# Designing a minibinder against a PAAR domain protein

The target is a PAAR domain-containing protein from Paraburkholderia dinghuensis, and the sequence here may cover just one of its domains.

Target sequence: MKRSRLKKGDKSSVGGIVTEGIPFMSHEGTELTFLGASVNCPACKSTGHIVPIGPRLSSNFMGKQPALEGDLCACKCAPKPVMIASQSVMFESYEAHHLASMGYDAAGNPLPTEKFFDEQFQLLDTHTGKPLANVEYAIKRASGNLEHGVTDANGYTHRLAKTSEAEGVNIFCSGAEYA

The starting binder, 94 residues long: QPPKPHFYMTKDALLEMKQNMLKMFRKVVEKAFETNDDSDDIDEREEEMREEIDDYFERLEEEFEANGDEVEYDEEDGERLYERIEDHFGVRFF

Folding the sequences together gives this model.
């Protein structure tokens, strides 16, 4: 599985345009971009920003985390538009065992987690076993609804609304870096 | 090779990454000359750091000859080299 780096000037699925990049990190004269970079979205006439979704390396450059193809534009559009890379020669690559250790199947979809009735989840680094503190996540409920949050200092999510029966959920992790 | 997710690039992309680093390096050296009267010391430091940059990318280029169309680029190593450039001249851009 491959995920190409996004660049300043790259577009969302609805024509949003990335307006920020990382100095001294260019491809063909245009800067690579980062998570949180601004996106001017003409479809909803708002300025959004790139938010993470799916597997990624836990690395950064000078405090900026790589933005990757398939990340989302958090603007006024619903659902959030998908970011599209303009290049395919600078990319992250994942083998199936890497994806599994990060909690993803071979296609980059989250693996099912244990069912919980009214619970929190602790997100752990699959390599080290350490809690993933202050990591942005999304939980897809069995209804298809997405719930967003940031893990606490011990790697715990928000508490899900109680159900009368066991519910399978999917949890998406940004791979965001810690300070 | 470490068993972790990897950042990859083609040979042409790697050459562009070297030019990105050299562009930053030239600006650091220019700043160092503006703030330091010992031009011989700066020239010596420039030569030493340029060799380190060339050696780093030469090792990556040798991987293309051994492994084909794509090379792993460790972004943390790249960042450390950027930081060494700044530290070597006492100049900050980031």
């Amino acid at each position: 599985m491959k995920r190409s780096r996004l660049k300043k000037g790259d577009k969302s699925s609805v024509g949003g345009i990335v307006t920020e990049g990382i100095p001294f990190m260019s491809h063909e004269g245009t800067e690579l971009t980062f998570l949180g970079a601004s996106v001017n979205c003409p479809a909803c006439k708002s300025t959004g920003h790139i938010v993470p979704i799916g597997p990624r390396l836990s690395s950064n450059f000078m405090g900026k985390q790589p933005a990757l193809e398939g990340d989302l534009c958090a603007c006024k559009c619903a659902p959030k538009p998908v970011m599209i890379a303009s290049q395919s020669v600078m990319f992250e690559s994942y083998e199936a065992h890497h994806l599994a250790s990060m909690g993803y199947d071979a296609a980059g979809n989250p693996l099912p987690t244990e069912k919980f009735f009214d619970e929190q989840f602790q997100l752990l680094d699959t390599h080290t076993g350490k809690p993933l503190a202050n990591v942005e996540y999304a939980i897809k409920r069995a209804s298809g609804n997405l719930e967003h949050g940031v893990t606490d200092a011990n790697g715990y999510t928000h508490r899900l609304a109680k159900t009368s029966e066991a519910e399978g959920v999917n949890i998406f992790c940004s791979g965001a870096e810690y300070a | 090779q470490p068993p972790k997710p990897h950042f990859y690039m083609t040979k042409d992309a790697l050459l562009e990454m070297k030019q990105n680093m050299l562009k930053m390096f030239r600006k650091v050296v220019e700043k160092a000359f503006e703030t330091n009267d010992d031009s011989d010391d700066i020239d010596e430091r420039e030569e030493e750091m340029r060799e380190e940059i060339d050696d780093y990318f030469e090792r990556l280029e040798e991987e293309f000859e051994a492994n084909g169309d794509e090379v792993e680029y460790d972004e943390e190593d790249g960042e450390r080299l950027y930081e060494r450039i700044e530290d070597h001249f006492g100049v900050r851009f980031f």

The site on the target includes a strand around Met90 to Ser93, a loop from Phe24 to Gly29, and another loop bearing Phe61 and Met62. The binder pairs its first strand with the target's strand and sets its first and third helices against the loops.

All structures here are modeled, so every binding effect is a prediction rather than a measurement. Each design is compared with the baseline, the best design up to that point, and all replacements are in the binder.

## The helices and the neighboring strand

What does Glu83Arg do in the third helix?

Result: The design is predicted to bind better and becomes the baseline. Old and new side chains both only graze the target's Met62, so direct contact does not explain the gain. Elsewhere, binder Glu16 and Asn20 form hydrogen bonds to the target's Ser26, though Asn20 gives up its bond to that residue's backbone.

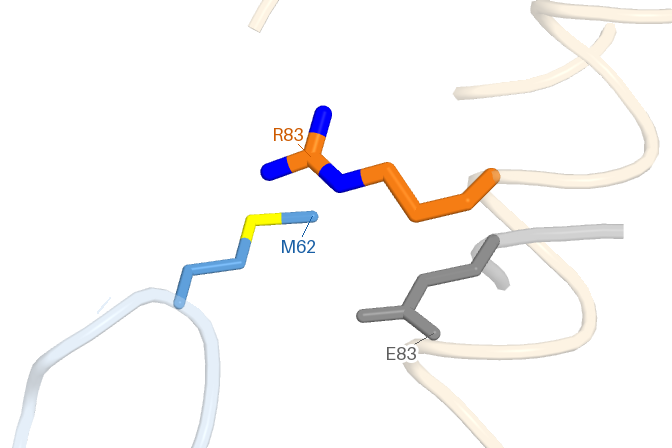
Glu83Arg near the target's Met62, with the old side chain in gray, the new one in orange and target residues in blue. The close-ups each come from a single predicted structure, whose polar contacts are dashed; a bond that most other predictions lack is treated as absent in the text.

How does the first strand respond to Met9Phe?

Result: Predicted binding is much worse. Methionine rests against the target's Met90, whereas phenylalanine loses that contact and only brushes the target's Val89 and Phe91. A flexible chain probably fits here in a way that a rigid ring cannot.

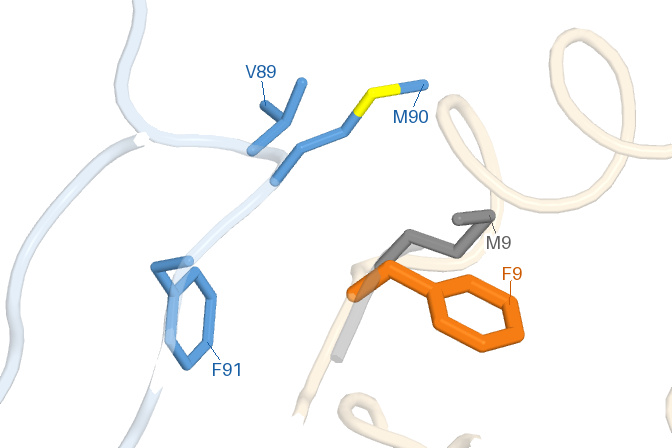
Met9Phe with the target's Val89, Met90 and Phe91.

What happens with Met24His in the first helix?

Result: This replacement is predicted to be strongly deleterious. Both side chains lie against the target's Phe24, so the contacts say little about why. Histidine is more polar and may be a poorer partner for that hydrophobic ring.

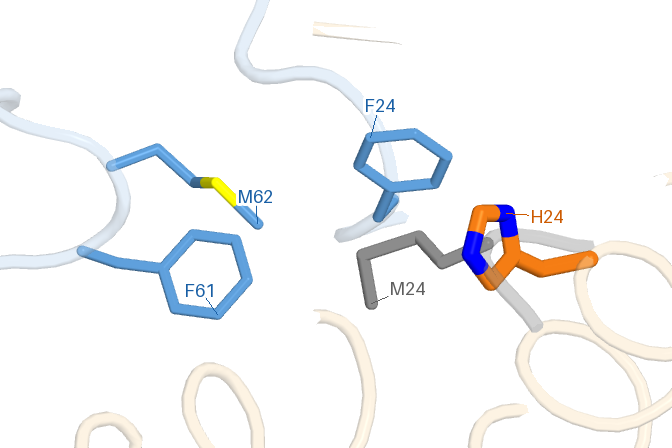
Met24His with the target's Phe24, Phe61 and Met62.

What about Glu79Ile in the third helix?

Result: The design is predicted to bind far worse, and the model cannot place the binder reliably. Glutamate lies along the target's Phe61 and Met62 and hydrogen-bonds to the Met62 backbone. Isoleucine has no polar tip to make that bond, a plausible reason for the loss.

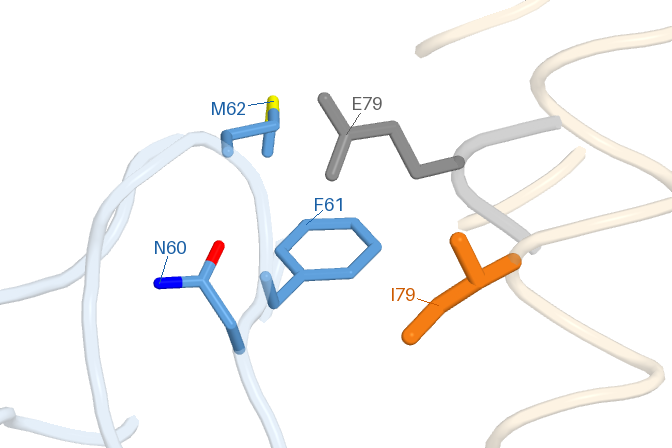
Glu79Ile with the target's Asn60, Phe61 and Met62.

## The strand pairing and its surroundings

How do two aromatic replacements, Phe7Trp + Glu16Tyr, fare?

Result: Together they are predicted to be deleterious. Tryptophan keeps phenylalanine's contacts with the target's Arg5 and Phe91 and reaches Leu57, Pro66 and Glu92, but leaves Met90. Tyrosine touches the target's Met90 and hydrogen-bonds to Glu28, yet lacks glutamate's bonds to Ser26 and the Gly29 backbone. Either replacement could be responsible.

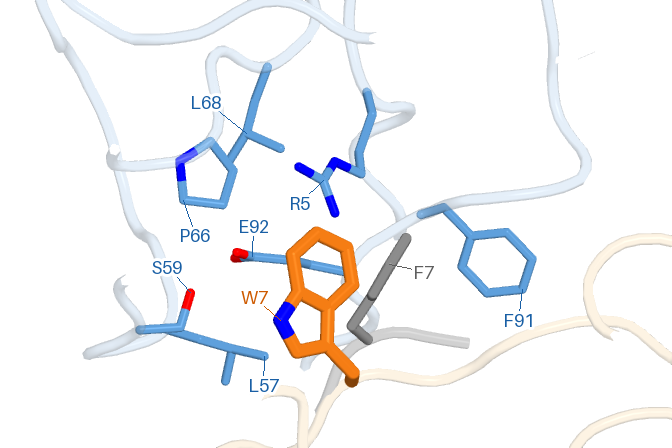
Phe7Trp with target residues including Arg5, Leu57, Pro66, Phe91 and Glu92.

What is the effect of Thr10Tyr on the first strand?

Result: The design is predicted to bind worse. Tyrosine preserves the backbone hydrogen bond and packing with the target's Val89 and adds contact with Phe91. However, binder Glu16 and Asn20 lose the bonds to the target's Ser26 that they gained earlier, with Asn20 returning to its backbone. The larger ring may shift how the binder sits.

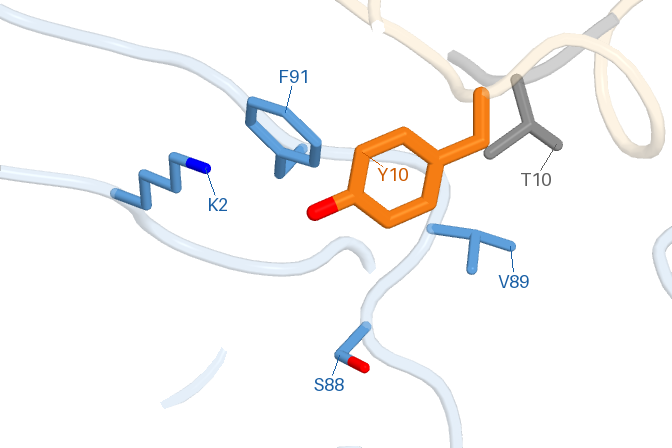
Thr10Tyr with the target's Lys2, Ser88, Val89 and Phe91.

What does Lys4His change in the N-terminal loop?

Result: Binding is predicted to improve, and histidine is carried forward. Lysine just skims the target's His98, and histidine has no lasting contact. Farther away, binder Phe94 gains contact with the target's Phe61 while binder Lys27 leaves the target's Phe24. These shifts offer no clear explanation.

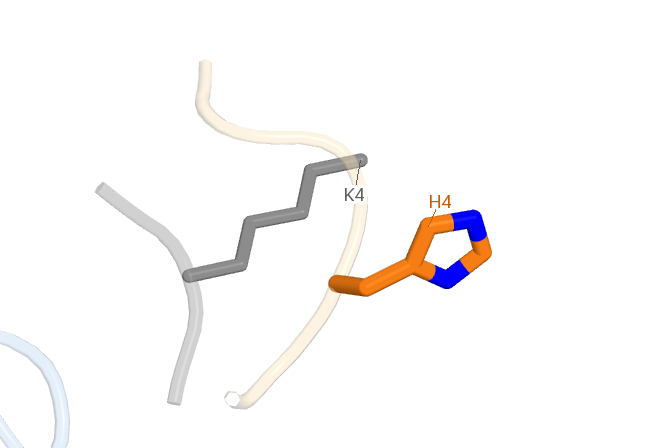
Lys4His, with the old binder laid onto the new pose and no target residue near enough to draw.

What comes of Asn20Ala + Glu79Tyr, one in each contacting helix?

Result: The pair is predicted to be highly deleterious, with no trustworthy bound arrangement. Asn20 hydrogen-bonds to the target's Ser26 and Phe24 backbone, which alanine's side chain cannot do. Tyrosine displaces the glutamate that bonds to the target's Met62 backbone. The isoleucine design makes position 79 a suspect, but the two effects cannot be separated.

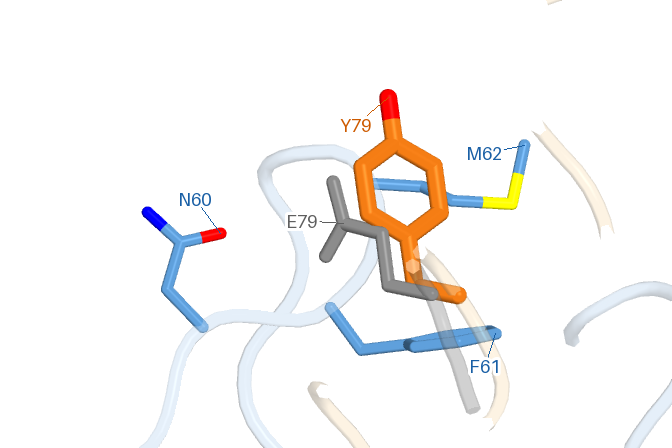
Glu79Tyr with the target's Asn60, Phe61 and Met62.

How do the smaller side chains of His6Ala + Tyr8Val affect the strand?

Result: This design is predicted to bind better, and both replacements enter the baseline. The backbone hydrogen bonds to the target's Ser93 and Phe91 survive, as they need no particular side chain. Valine still touches the target's Phe91 but gives up Ser93, and binder Pro3 gains a backbone hydrogen bond to the target's His98. Less bulk may let the neighboring loop settle, though neither replacement can take the credit alone.

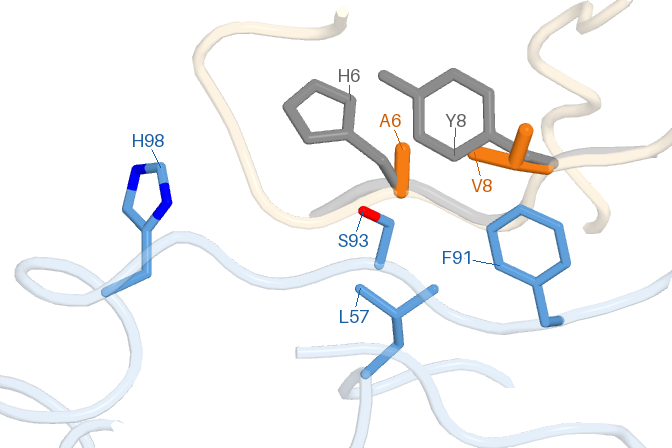
His6Ala + Tyr8Val with the target's Leu57, Phe91, Ser93 and His98.

## The chain ends and the loop-facing surface

What does Gln1Leu do at the N-terminus?

Result: It is predicted to be neutral, so the baseline stands. Glutamine hardly reaches the target's Glu95, and leucine finds no stable partner. A hydrophobic side chain presumably gains nothing without a surface to cover.

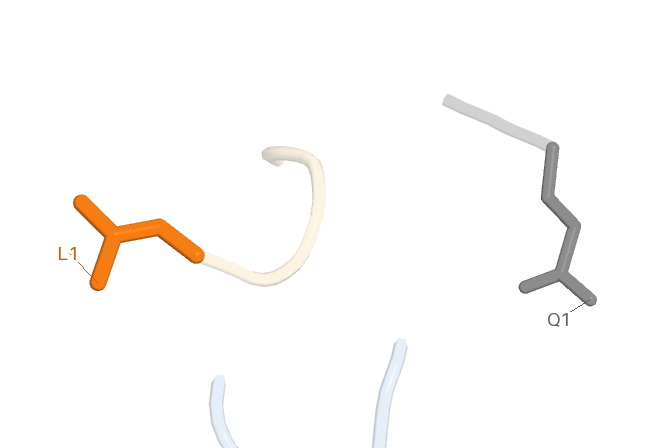
Gln1Leu, with the old binder laid onto the new pose and no target residue within drawing range.

What happens when Met17Gln puts an amide on the first helix?

Result: The replacement is predicted to be beneficial and is kept. Methionine touches the target's Met25 and Met90. Glutamine retains Met25 and trades Met90 for a hydrogen bond to the target's Ser26 backbone. Similar length with a polar tip seems to suit this spot, where a hydrophobic side chain adjoins available backbone. Binder Tyr73 also gains contact with the target's Met25, while binder Asn20 loses its bond to the target's Phe24 backbone.

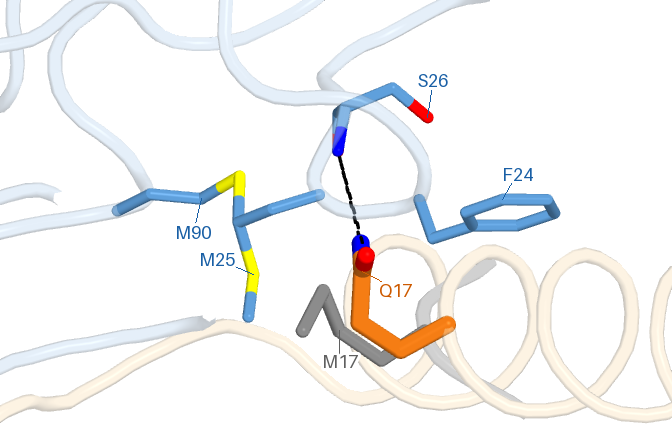
Met17Gln with the target's Phe24, Met25, Ser26 and Met90.

How does the binder fare with Phe7Leu + Phe94Asn?

Result: It is predicted to bind worse. Leucine holds on to the target's Arg5 and Phe91 but misses Met25 and Met90. Asparagine abandons the packing that binder Phe94 makes with the target's Phe24 and Met62. Binder Thr10 also loses its strand hydrogen bond, and binder Glu70 its salt bridge to the target's Lys2. Reduced hydrophobic coverage is a likely cause, with each replacement's share unknown.

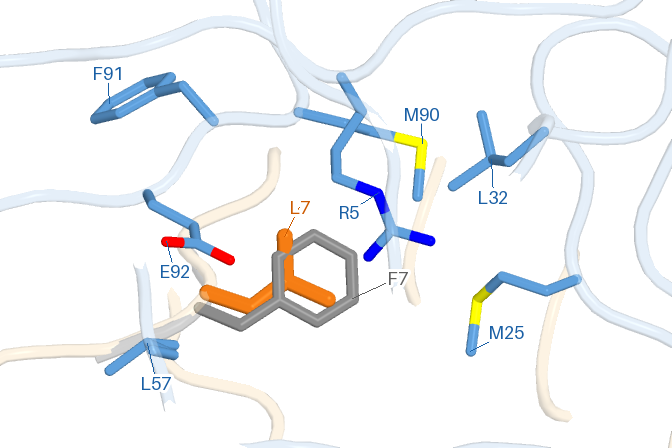
Phe7Leu with target residues including Arg5, Met25, Met90 and Phe91.

Does Glu86Gln in the third helix make a difference?

Result: Predicted binding is essentially unchanged, and glutamate stays. Neither side chain makes sustained contact with the target, which may be why removing the charge matters so little.

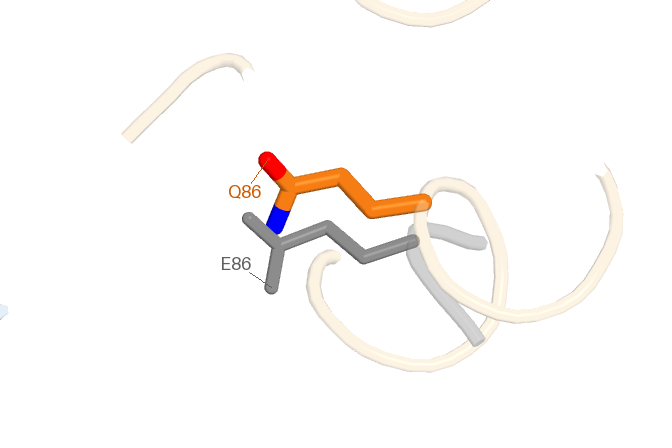
Glu86Gln, with no target residue close enough to show.

## The first strand and the segments flanking it

What does Val8Tyr do by restoring the original residue?

Result: The effect is predicted to be neutral, and valine remains. Tyrosine keeps the backbone bond and packing with the target's Phe91 and regains Ser93, while binder Pro5 loses the target's Leu57. This suggests that His6Ala mattered more in the earlier pair, although the baseline has since changed.

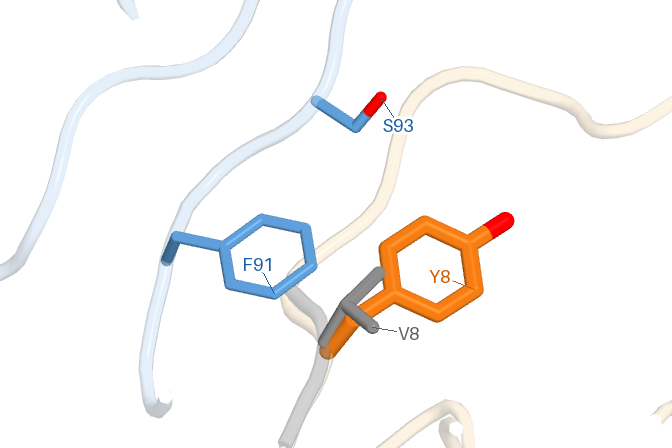
Val8Tyr with the target's Phe91 and Ser93.

What about Pro2Arg in the N-terminal loop?

Result: The design is predicted to bind about as well as the baseline and is not adopted. Proline only grazes the target's His97, whereas arginine makes a backbone hydrogen bond to the target's Glu95. Neighboring binder residues add contacts too, but in a probably mobile tail these may be worth little.

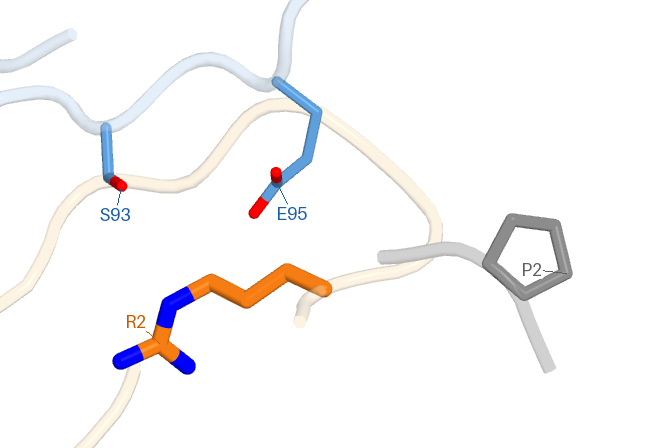
Pro2Arg with the target's Ser93 and Glu95, the old binder laid onto the new pose.

How does Glu16Asp, the same charge on a shorter chain, compare?

Result: The replacement is predicted to be deleterious. Glutamate lies along the target's Ser26, His27 and Glu28, hydrogen-bonding to Ser26 and to the backbones of Glu28 and Gly29. Aspartate retains only the Glu28 backbone bond. With one carbon fewer, it apparently cannot span the loop.

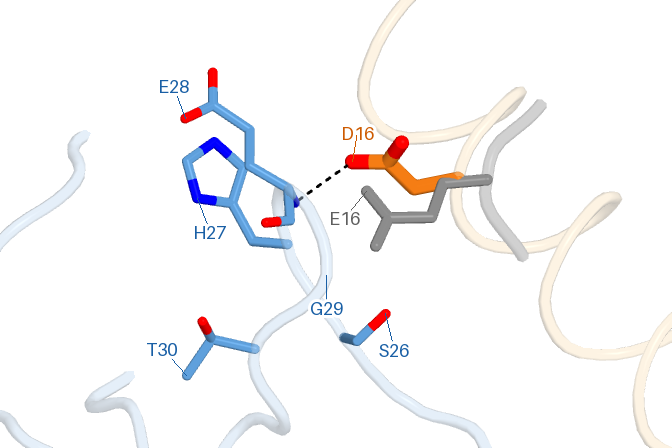
Glu16Asp with the target's loop from Ser26 to Thr30.

## What this target wants from a binder

The best design carries Lys4His + His6Ala + Tyr8Val + Met17Gln + Glu83Arg. It is predicted to bind far better than the starting binder, and its interface is modeled with confidence.

Final sequence: QPPHPAFVMTKDALLEQKQNMLKMFRKVVEKAFETNDDSDDIDEREEEMREEIDDYFERLEEEFEANGDEVEYDEEDGERLYRRIEDHFGVRFF

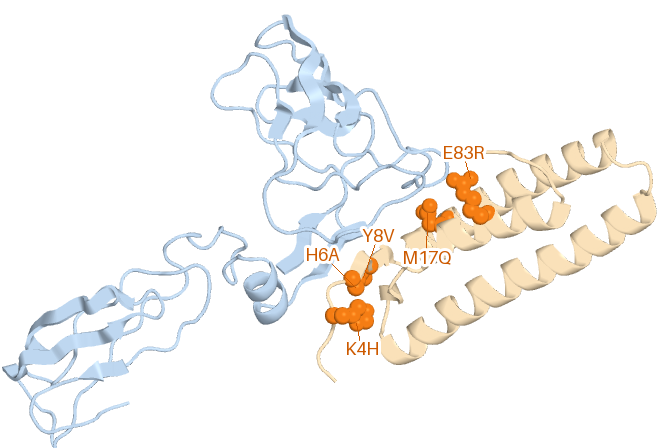
The final complex, with the target in pale blue, the binder in pale orange and the side chains that differ from the start as orange spheres.

Along the target's strand, the predictions favor backbone pairing from binder positions 6, 8 and 10 to the target's Ser93, Phe91 and Val89. Alanine suits position 6, position 8 accepts valine or tyrosine, and threonine is preferred to tyrosine at 10. Flexible Met9 covers the target's Met90. Phe7 is worth keeping, though its alternatives appear only in paired replacements. Nearby, binder Glu70 and Glu75 form modeled salt bridges with the target's Lys2 and Arg5.

At the target's loops, the predictions favor polar side chains long enough to both pack and bond: binder Glu16 and Gln17 against the Ser26 loop, and binder Glu79 against the Met62 backbone. Binder Asn20 adds another bond to Ser26. The target's Phe24 appears to want hydrophobic company, supplied by binder Met24, Tyr82, Phe93 and Phe94.

The predictions argue against bulky rings at binder positions 9 and 10, histidine at 24, a shorter chain at 16, and giving up glutamate at 79. Extra contacts alone do not ensure better predicted binding, and the gains from Lys4His and Glu83Arg come without any clear contact to explain them.